User: The target is uroporphyrin-III c-methyltransferase from the Terrabacteria group.

Target sequence: MTTIKLARIYTQVGDQGGYRILVDRLWPRGISKANAHLDWWCKEVAPSPDLRKWFNHTAEKYPGFVARYQAELAANPAYQELKARVQAQLSVQDVILLFGAKDERHNQAVVLKACLVRDLGLPTSTTAG

Starting minibinder sequence: QLSDEEIVEIFRIELYIMLKLGGSLDELYDLMKFYADKYDDNDELFDKLYDIYLEVQEERENQ

Folding the sequences together gives this model.
């Protein structure tokens, strides 16, 4: 059974396979294109520049960030494109949402995974591993 | 007021000069980030800047 996984792009590459999507707007410092092994850099789905700057990786702002980012995704054609591509890839392989943030709990990839699970009707127990 | 093409040309020249002078990967990244932040509401220009940056980064790593 295929699933959506989250990983920091800086984590050791010995990857388990899957379709690798970077969901940051800014390219990660110190990562070459060759070493990223990305299938898709979907930077258009990332939080707007204004929202990213307002959030500034501040955990206390995360509930507000979640609400604002969900509102952005609801109006963003790039989210529809991401959703379609993820649905197609899950028919054949895992999907890995890659992000650069050090805080693995309070970032945009967590929000994206939750939205995709909801909107594609995916099993919620896959995160229990 | 510079056109998008003039901005791309200036960025390319600065980045390649930095490369030729032995700039670190962090220095190359910082220059790219300065341009990306400045022009973050122009998606076409943003994409071109990143394309150039990634090309130069790859060249730096092959040195």
């Amino acid at each position: 059974m295929t699933t959506i996984k989250l990983a920091r792009i800086y984590t050791q590459v010995g990857d388990q396979g899957g379709y690798r999507i970077l969901v940051d707007r800014l390219w990660p410092r110190g990562i070459s294109k060759a070493n990223a092994h990305l299938d898709w850099w979907c930077k258009e789905v990332a939080p707007s520049p204004d929202l990213r700057k307002w959030f500034n990786h501040t955990a206390e702002k995360y509930p507000g960030f979640v609400a604002r980012y969900q509102a952005e995704l609801a109006a963003n054609p790039a989210y529809q494109e991401l959703k379609a591509r993820v649905q197609a890839q899950l028919s054949v392989q895992d999907v890995i949402l890659l992000f650069g943030a050090k805080d693995e709990r309070h970032n945009q990839a967590v929000v994206l995974k939750a939205c995709l699970v909801r909107d594609l009707g995916l099993p919620t127990s896959t995160t229990a591993g | 007021q510079l056109s998008d093409e003039e901005i791309v040309e200036i960025f390319r020249i600065e980045l390649y000069i930095m490369l030729k002078l032995g700039g670190s990967l962090d220095e190359l990244y910082d220059l790219m980030k300065f341009y990306a932040d400045k022009y973050d509401d122009n998606d076409e220009l943003f994409d071109k800047l990143y394309d150039i940056y990634l090309e130069v980064q790859e060249e730096r790593e092959n040195q």

All structures and binding effects here are computed, and only experiments could confirm them.

In the first trial, what do D37H and L54I do to the binder?

Expert: They are predicted to destabilize the complex severely. Binder D37 in helix 2 only grazes target R52 and K53, while L54 in helix 3 rests against target W27. The variant has no reliable pose, so either the lost charge or the reshaped hydrophobic side chain could be responsible.

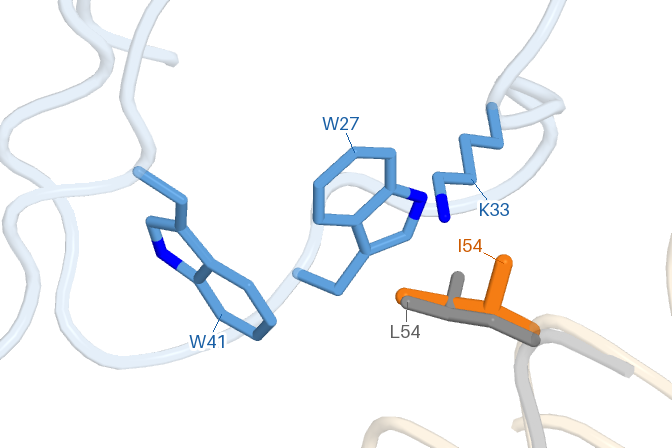
Binder L54I beside target W27, K33 and W41, with the old side chain gray, the new one orange and target residues blue. Each close-up shows one of several predicted models, with close polar atoms joined by dashes; the description keeps to bonds found in a majority of the models.

User: What about D26E with D40E?

Expert: Predicted binding is greatly reduced. Binder D26 in helix 2 forms a salt bridge with target R29. Loop residue D40 pairs with target K53, touches P49 and hydrogen-bonds through its backbone to R25. Glutamate keeps the charge, yet no clear pose emerges, suggesting that length matters at one or both positions.

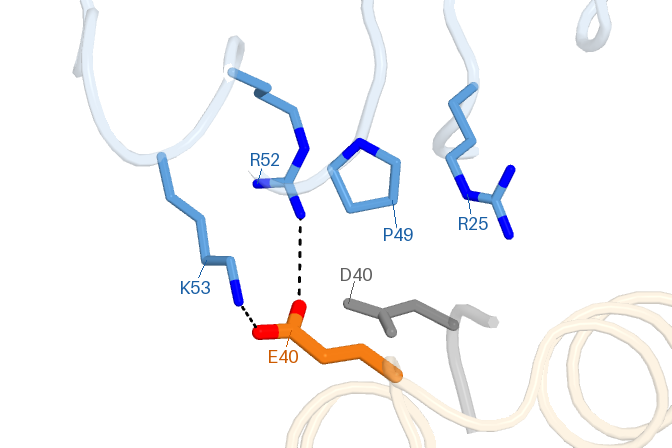
Binder D40E with target R25, P49, R52 and K53.

User: How does M32F fare?

Expert: It is predicted to destabilize the complex strongly. Binder M32 in helix 2 has no lasting target contact and the variant's placement is uncertain, so contacts do not explain this.

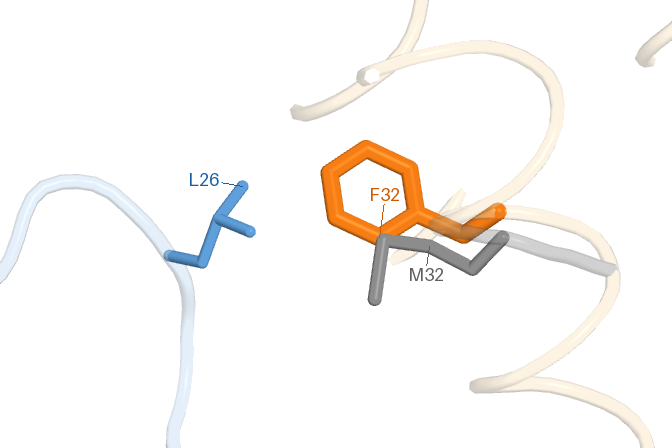
Binder M32F near target L26.

User: And Y29F together with D43E?

Expert: Predicted binding falls sharply. Binder Y29 in helix 2 lies against target W27, P28 and R29 and hydrogen-bonds to the W27 backbone, while D43 in helix 3 pairs with target R25. Removing the hydroxyl or lengthening the acid could disturb these bonds, but there is no trustworthy pose to show which.

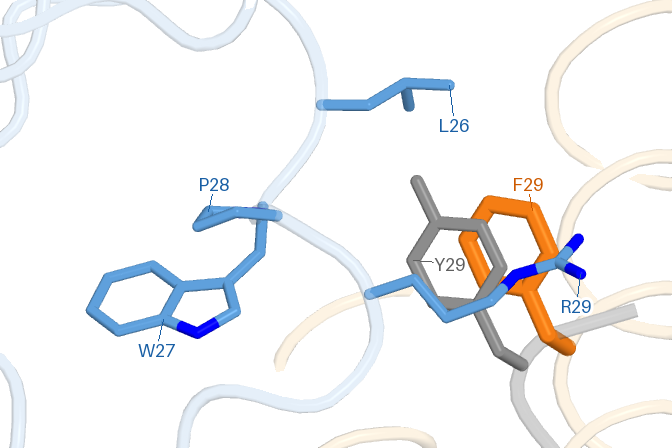
Binder Y29F with target L26, W27, P28 and R29.

User: What happens with D40T and Q57L?

Expert: The complex is predicted to be far less stable. Threonine cannot keep the salt bridge from binder D40 to target K53. Binder Q57 in helix 3 touches target S32 and hydrogen-bonds to the I31 backbone, a bond leucine's side chain cannot make. Either loss might explain why no pose is dependable.

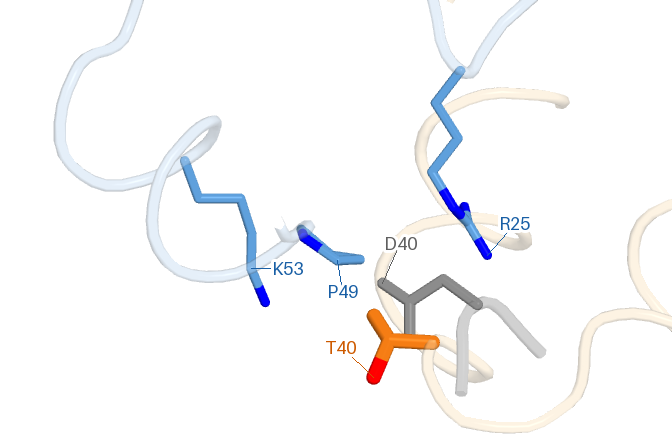
Binder D40T with target R25, P49 and K53.

User: What does K33M do?

Expert: It greatly reduces predicted binding. Binder K33 in helix 2 merely brushes target L26, too little contact to explain why the variant finds no convincing pose.

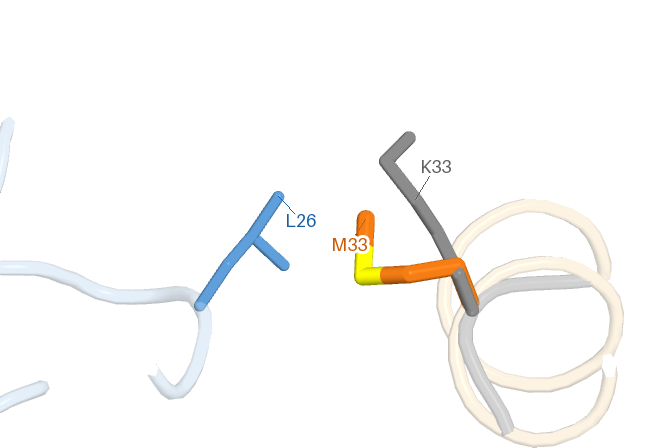
Binder K33M overlaid on the earlier design's pose, near target L26.

User: How about Y50R?

Expert: Predicted binding is reduced. Binder Y50 in helix 3 nestles against target L26, W27 and W41 and hydrogen-bonds to the W27 backbone. Arginine touches target L26 and K43 but gives up both tryptophans and the hydrogen bond, and puts positive charge near target R25. An aromatic ring probably suits this patch better.

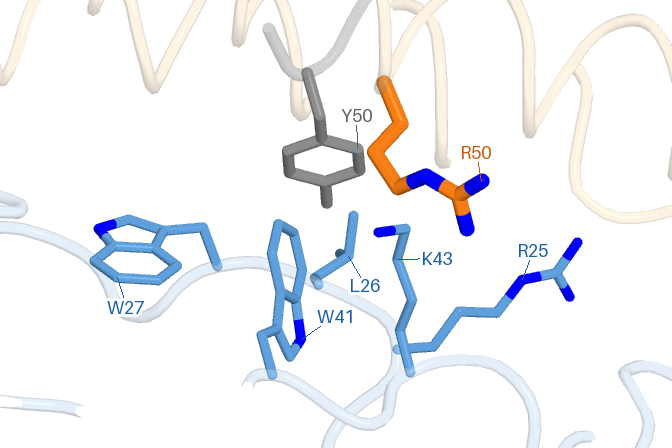
Binder Y50R with target R25, L26, W27, W41 and K43.

User: What comes of F46Y with L54I?

Expert: A large destabilization is predicted, with no settled pose. Binder F46 in helix 3 sits against target R25, L26 and K43, where an added hydroxyl may not fit. However, L54I alters the contact with target W27 and also features in the first trial, so F46Y cannot be singled out.

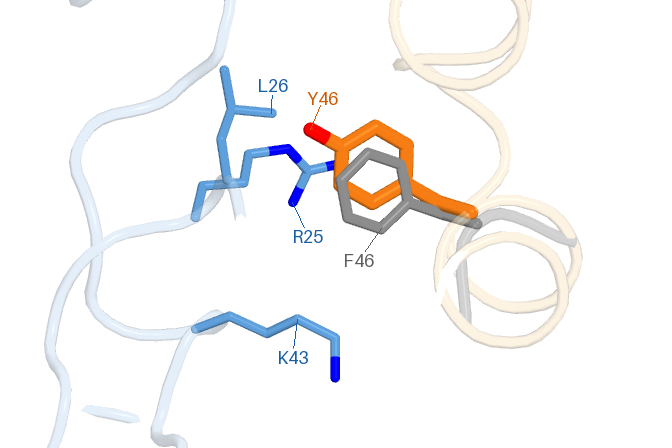
Binder F46Y overlaid on the earlier design's pose, with target R25, L26 and K43.

User: And Y29K with K33R?

Expert: Predicted binding drops steeply, and the pose is unresolved. Y29K replaces the ring lying along target W27, P28 and R29 with a positive charge that target R29 may repel. K33R enlarges a binder side chain near target L26, and its share is unknown.

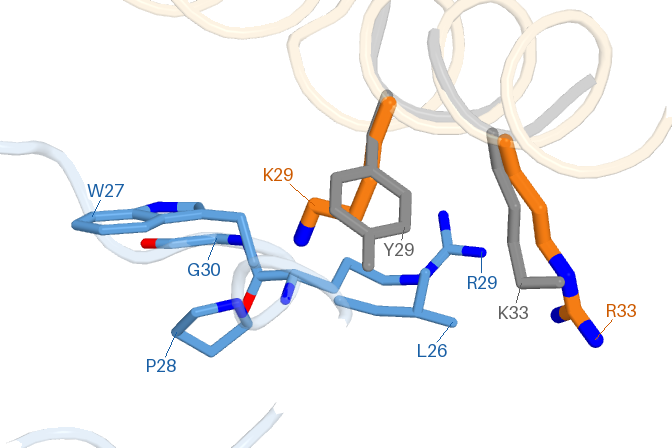
Binder Y29K and K33R overlaid on the earlier design's pose, with target L26, W27, P28, R29 and G30.

User: What about Y29F paired with L54R?

Expert: This pair is predicted to destabilize the complex greatly. Both binder positions contact target W27: one loses its hydroxyl, and the other trades a hydrophobic side chain for a charged one. With no credible pose, their effects cannot be separated.

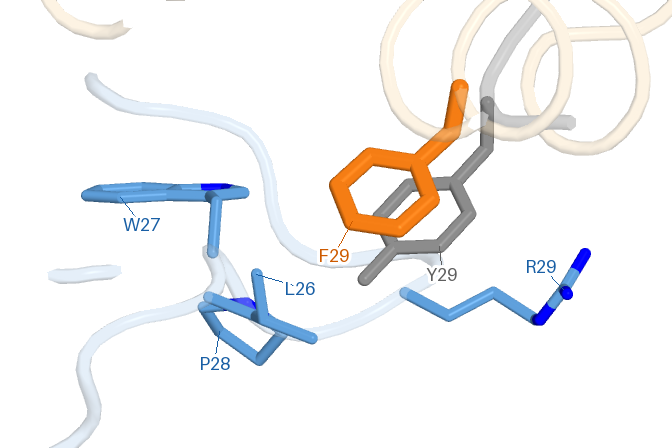
Binder Y29F overlaid on the earlier design's pose, with target L26, W27, P28 and R29.

User: How do M32F and Y50H fare together?

Expert: Predicted binding is greatly improved, and this becomes the incumbent. Binder F32 gains a contact with target L26. H50 retains tyrosine's contacts with target L26, W27 and W41 and its hydrogen bond to the W27 backbone. Since M32F alone is strongly unfavorable, the smaller histidine may make room for phenylalanine. Y50H is not tested alone, so it could also be helpful in itself.

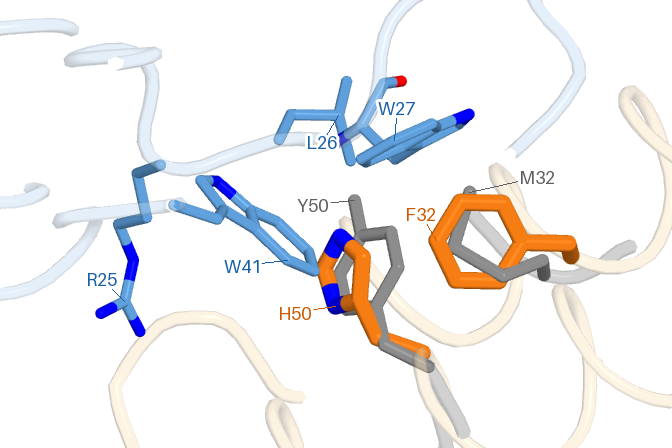
Binder Y50H and M32F with target R25, L26, W27 and W41.

User: What does Y29G do to that incumbent?

Expert: It is predicted to destabilize the complex severely, leaving no reliable pose. Binder Y29 here hydrogen-bonds to the target W27 backbone and leans on P28 and R29. Glycine removes the whole side chain and may also loosen helix 2.

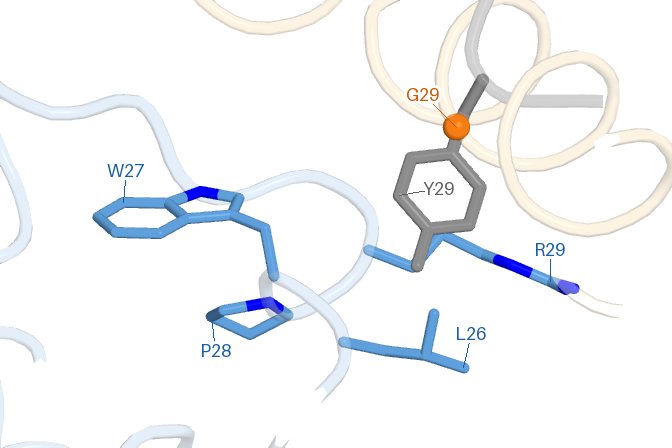
Binder Y29G with target L26, W27, P28 and R29.

User: What is the effect of E61Y?

Expert: Predicted binding is much reduced. Binder E61 in helix 3 hydrogen-bonds to target S32. Tyrosine instead bonds to the target G30 backbone and touches G30, I31 and S32, and the binder shifts. New contacts appear, including a salt bridge from binder D47 to target R25. But binder Y29 loses its bond to target W27 and its contact with P28, and binder D40 its backbone bond to target R25. These losses apparently outweigh the gains.

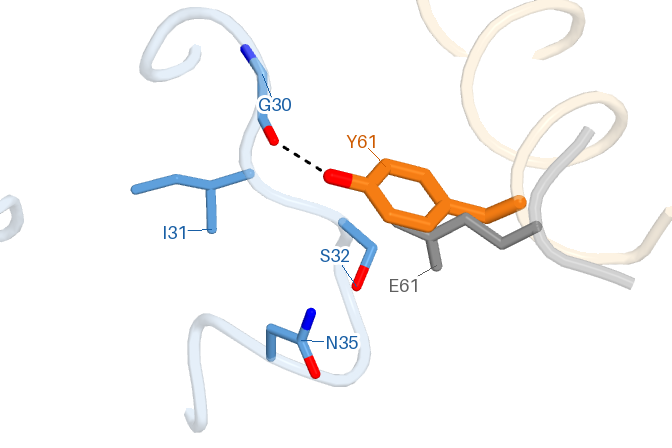
Binder E61Y with target G30, I31, S32 and N35.

User: And V8A?

Expert: It is predicted to stabilize the complex and joins the incumbent. Neither residue at this helix 1 position holds a contact with the target, so the interface offers no explanation. Alanine's preference for helices may help the binder's fold.

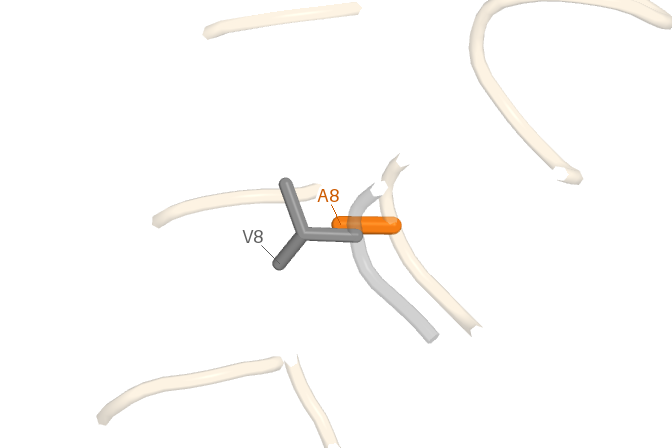
Binder V8A, with no target residue close enough to draw.

User: What about I17K with L54F?

Expert: Predicted binding is improved, and both are carried forward. Binder L54 touches only target W27, whereas phenylalanine also reaches target K33 and W41, plausibly filling the aromatic patch better. Position 17 in helix 1 has no persistent target contact before or after, though the trial isolates neither substitution.

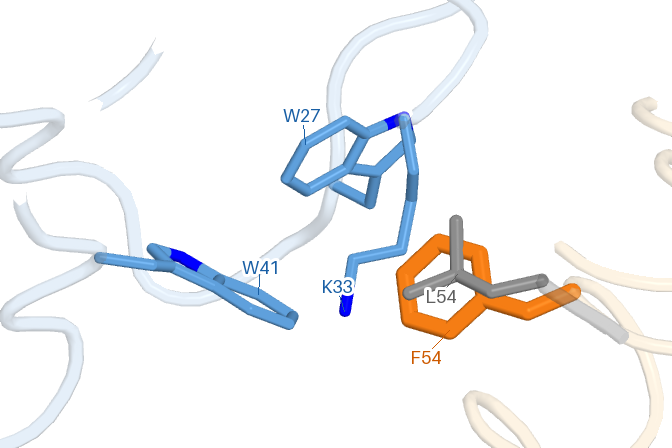
Binder L54F with target W27, K33 and W41.

User: What happens with Y29R and F32R?

Expert: The complex is predicted to be far less stable, with no definite pose. Binder Y29 now hydrogen-bonds to the backbones of target W27 and R29 and lies along W27, P28 and R29, while F32 covers target L26. Two arginines remove both rings and add positive charge facing an already basic loop, which probably disfavors binding.

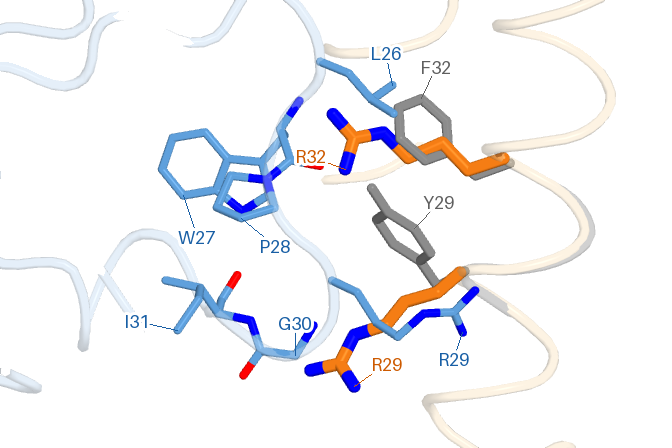
Binder Y29R and F32R overlaid on the earlier design's pose, with target L26, W27, P28, R29, G30 and I31.

User: How does D37E fare?

Expert: Predicted binding is essentially unchanged, so the incumbent stays. Either acid only skims target L26. Binder D40 gains a salt bridge with target R25, without evident benefit.

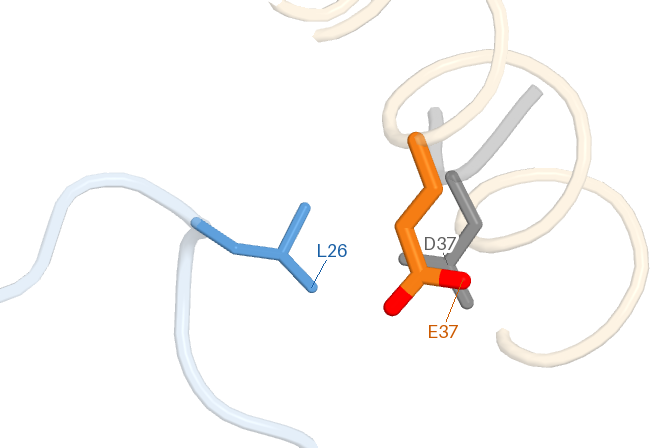
Binder D37E near target L26.

User: Which design is best overall?

Expert: The one carrying V8A, I17K, M32F, Y50H and L54F. Its predicted binding is greatly improved over the start, and its interface is modelled with confidence.

Final sequence: QLSDEEIAEIFRIELYKMLKLGGSLDELYDLFKFYADKYDDNDELFDKLHDIYFEVQEERENQ

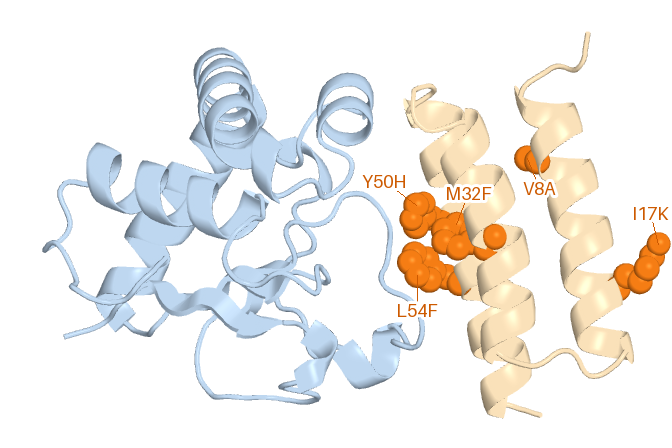
The whole final complex, with the target pale blue, the binder pale orange and side chains that differ from the start as orange spheres.

User: What does this target want from a binder?

Expert: The predictions favor aromatic rings around target L26, W27 and W41. Binder F32 and F46 meet L26, H50 touches all three and bonds to the W27 backbone, and F54 spans both tryptophans. F32 is favored alongside H50, but not Y50. Binder Y29 supplies both a ring and hydrogen bonding to the target loop, and every variant replacing it has much weaker predicted binding, although only glycine is tested alone.

Around this core, the modelled interface uses acidic and polar side chains. Binder D26 and D30 pair with target R29, D43 pairs with target R25, and D40 bonds to R25 through its backbone. Binder Q57 and E61 hydrogen-bond to the target stretch from I31 to K33. Binder K33, beside target L26, is preferred over methionine, while position 37 accepts either acid.

The predictions disfavor arginine at binder position 50 and tyrosine at 61. On evidence from paired substitutions only, they also argue against positive charge at 29, 32 or 54, isoleucine at 54, and lengthening the aspartates at 26, 40 or 43.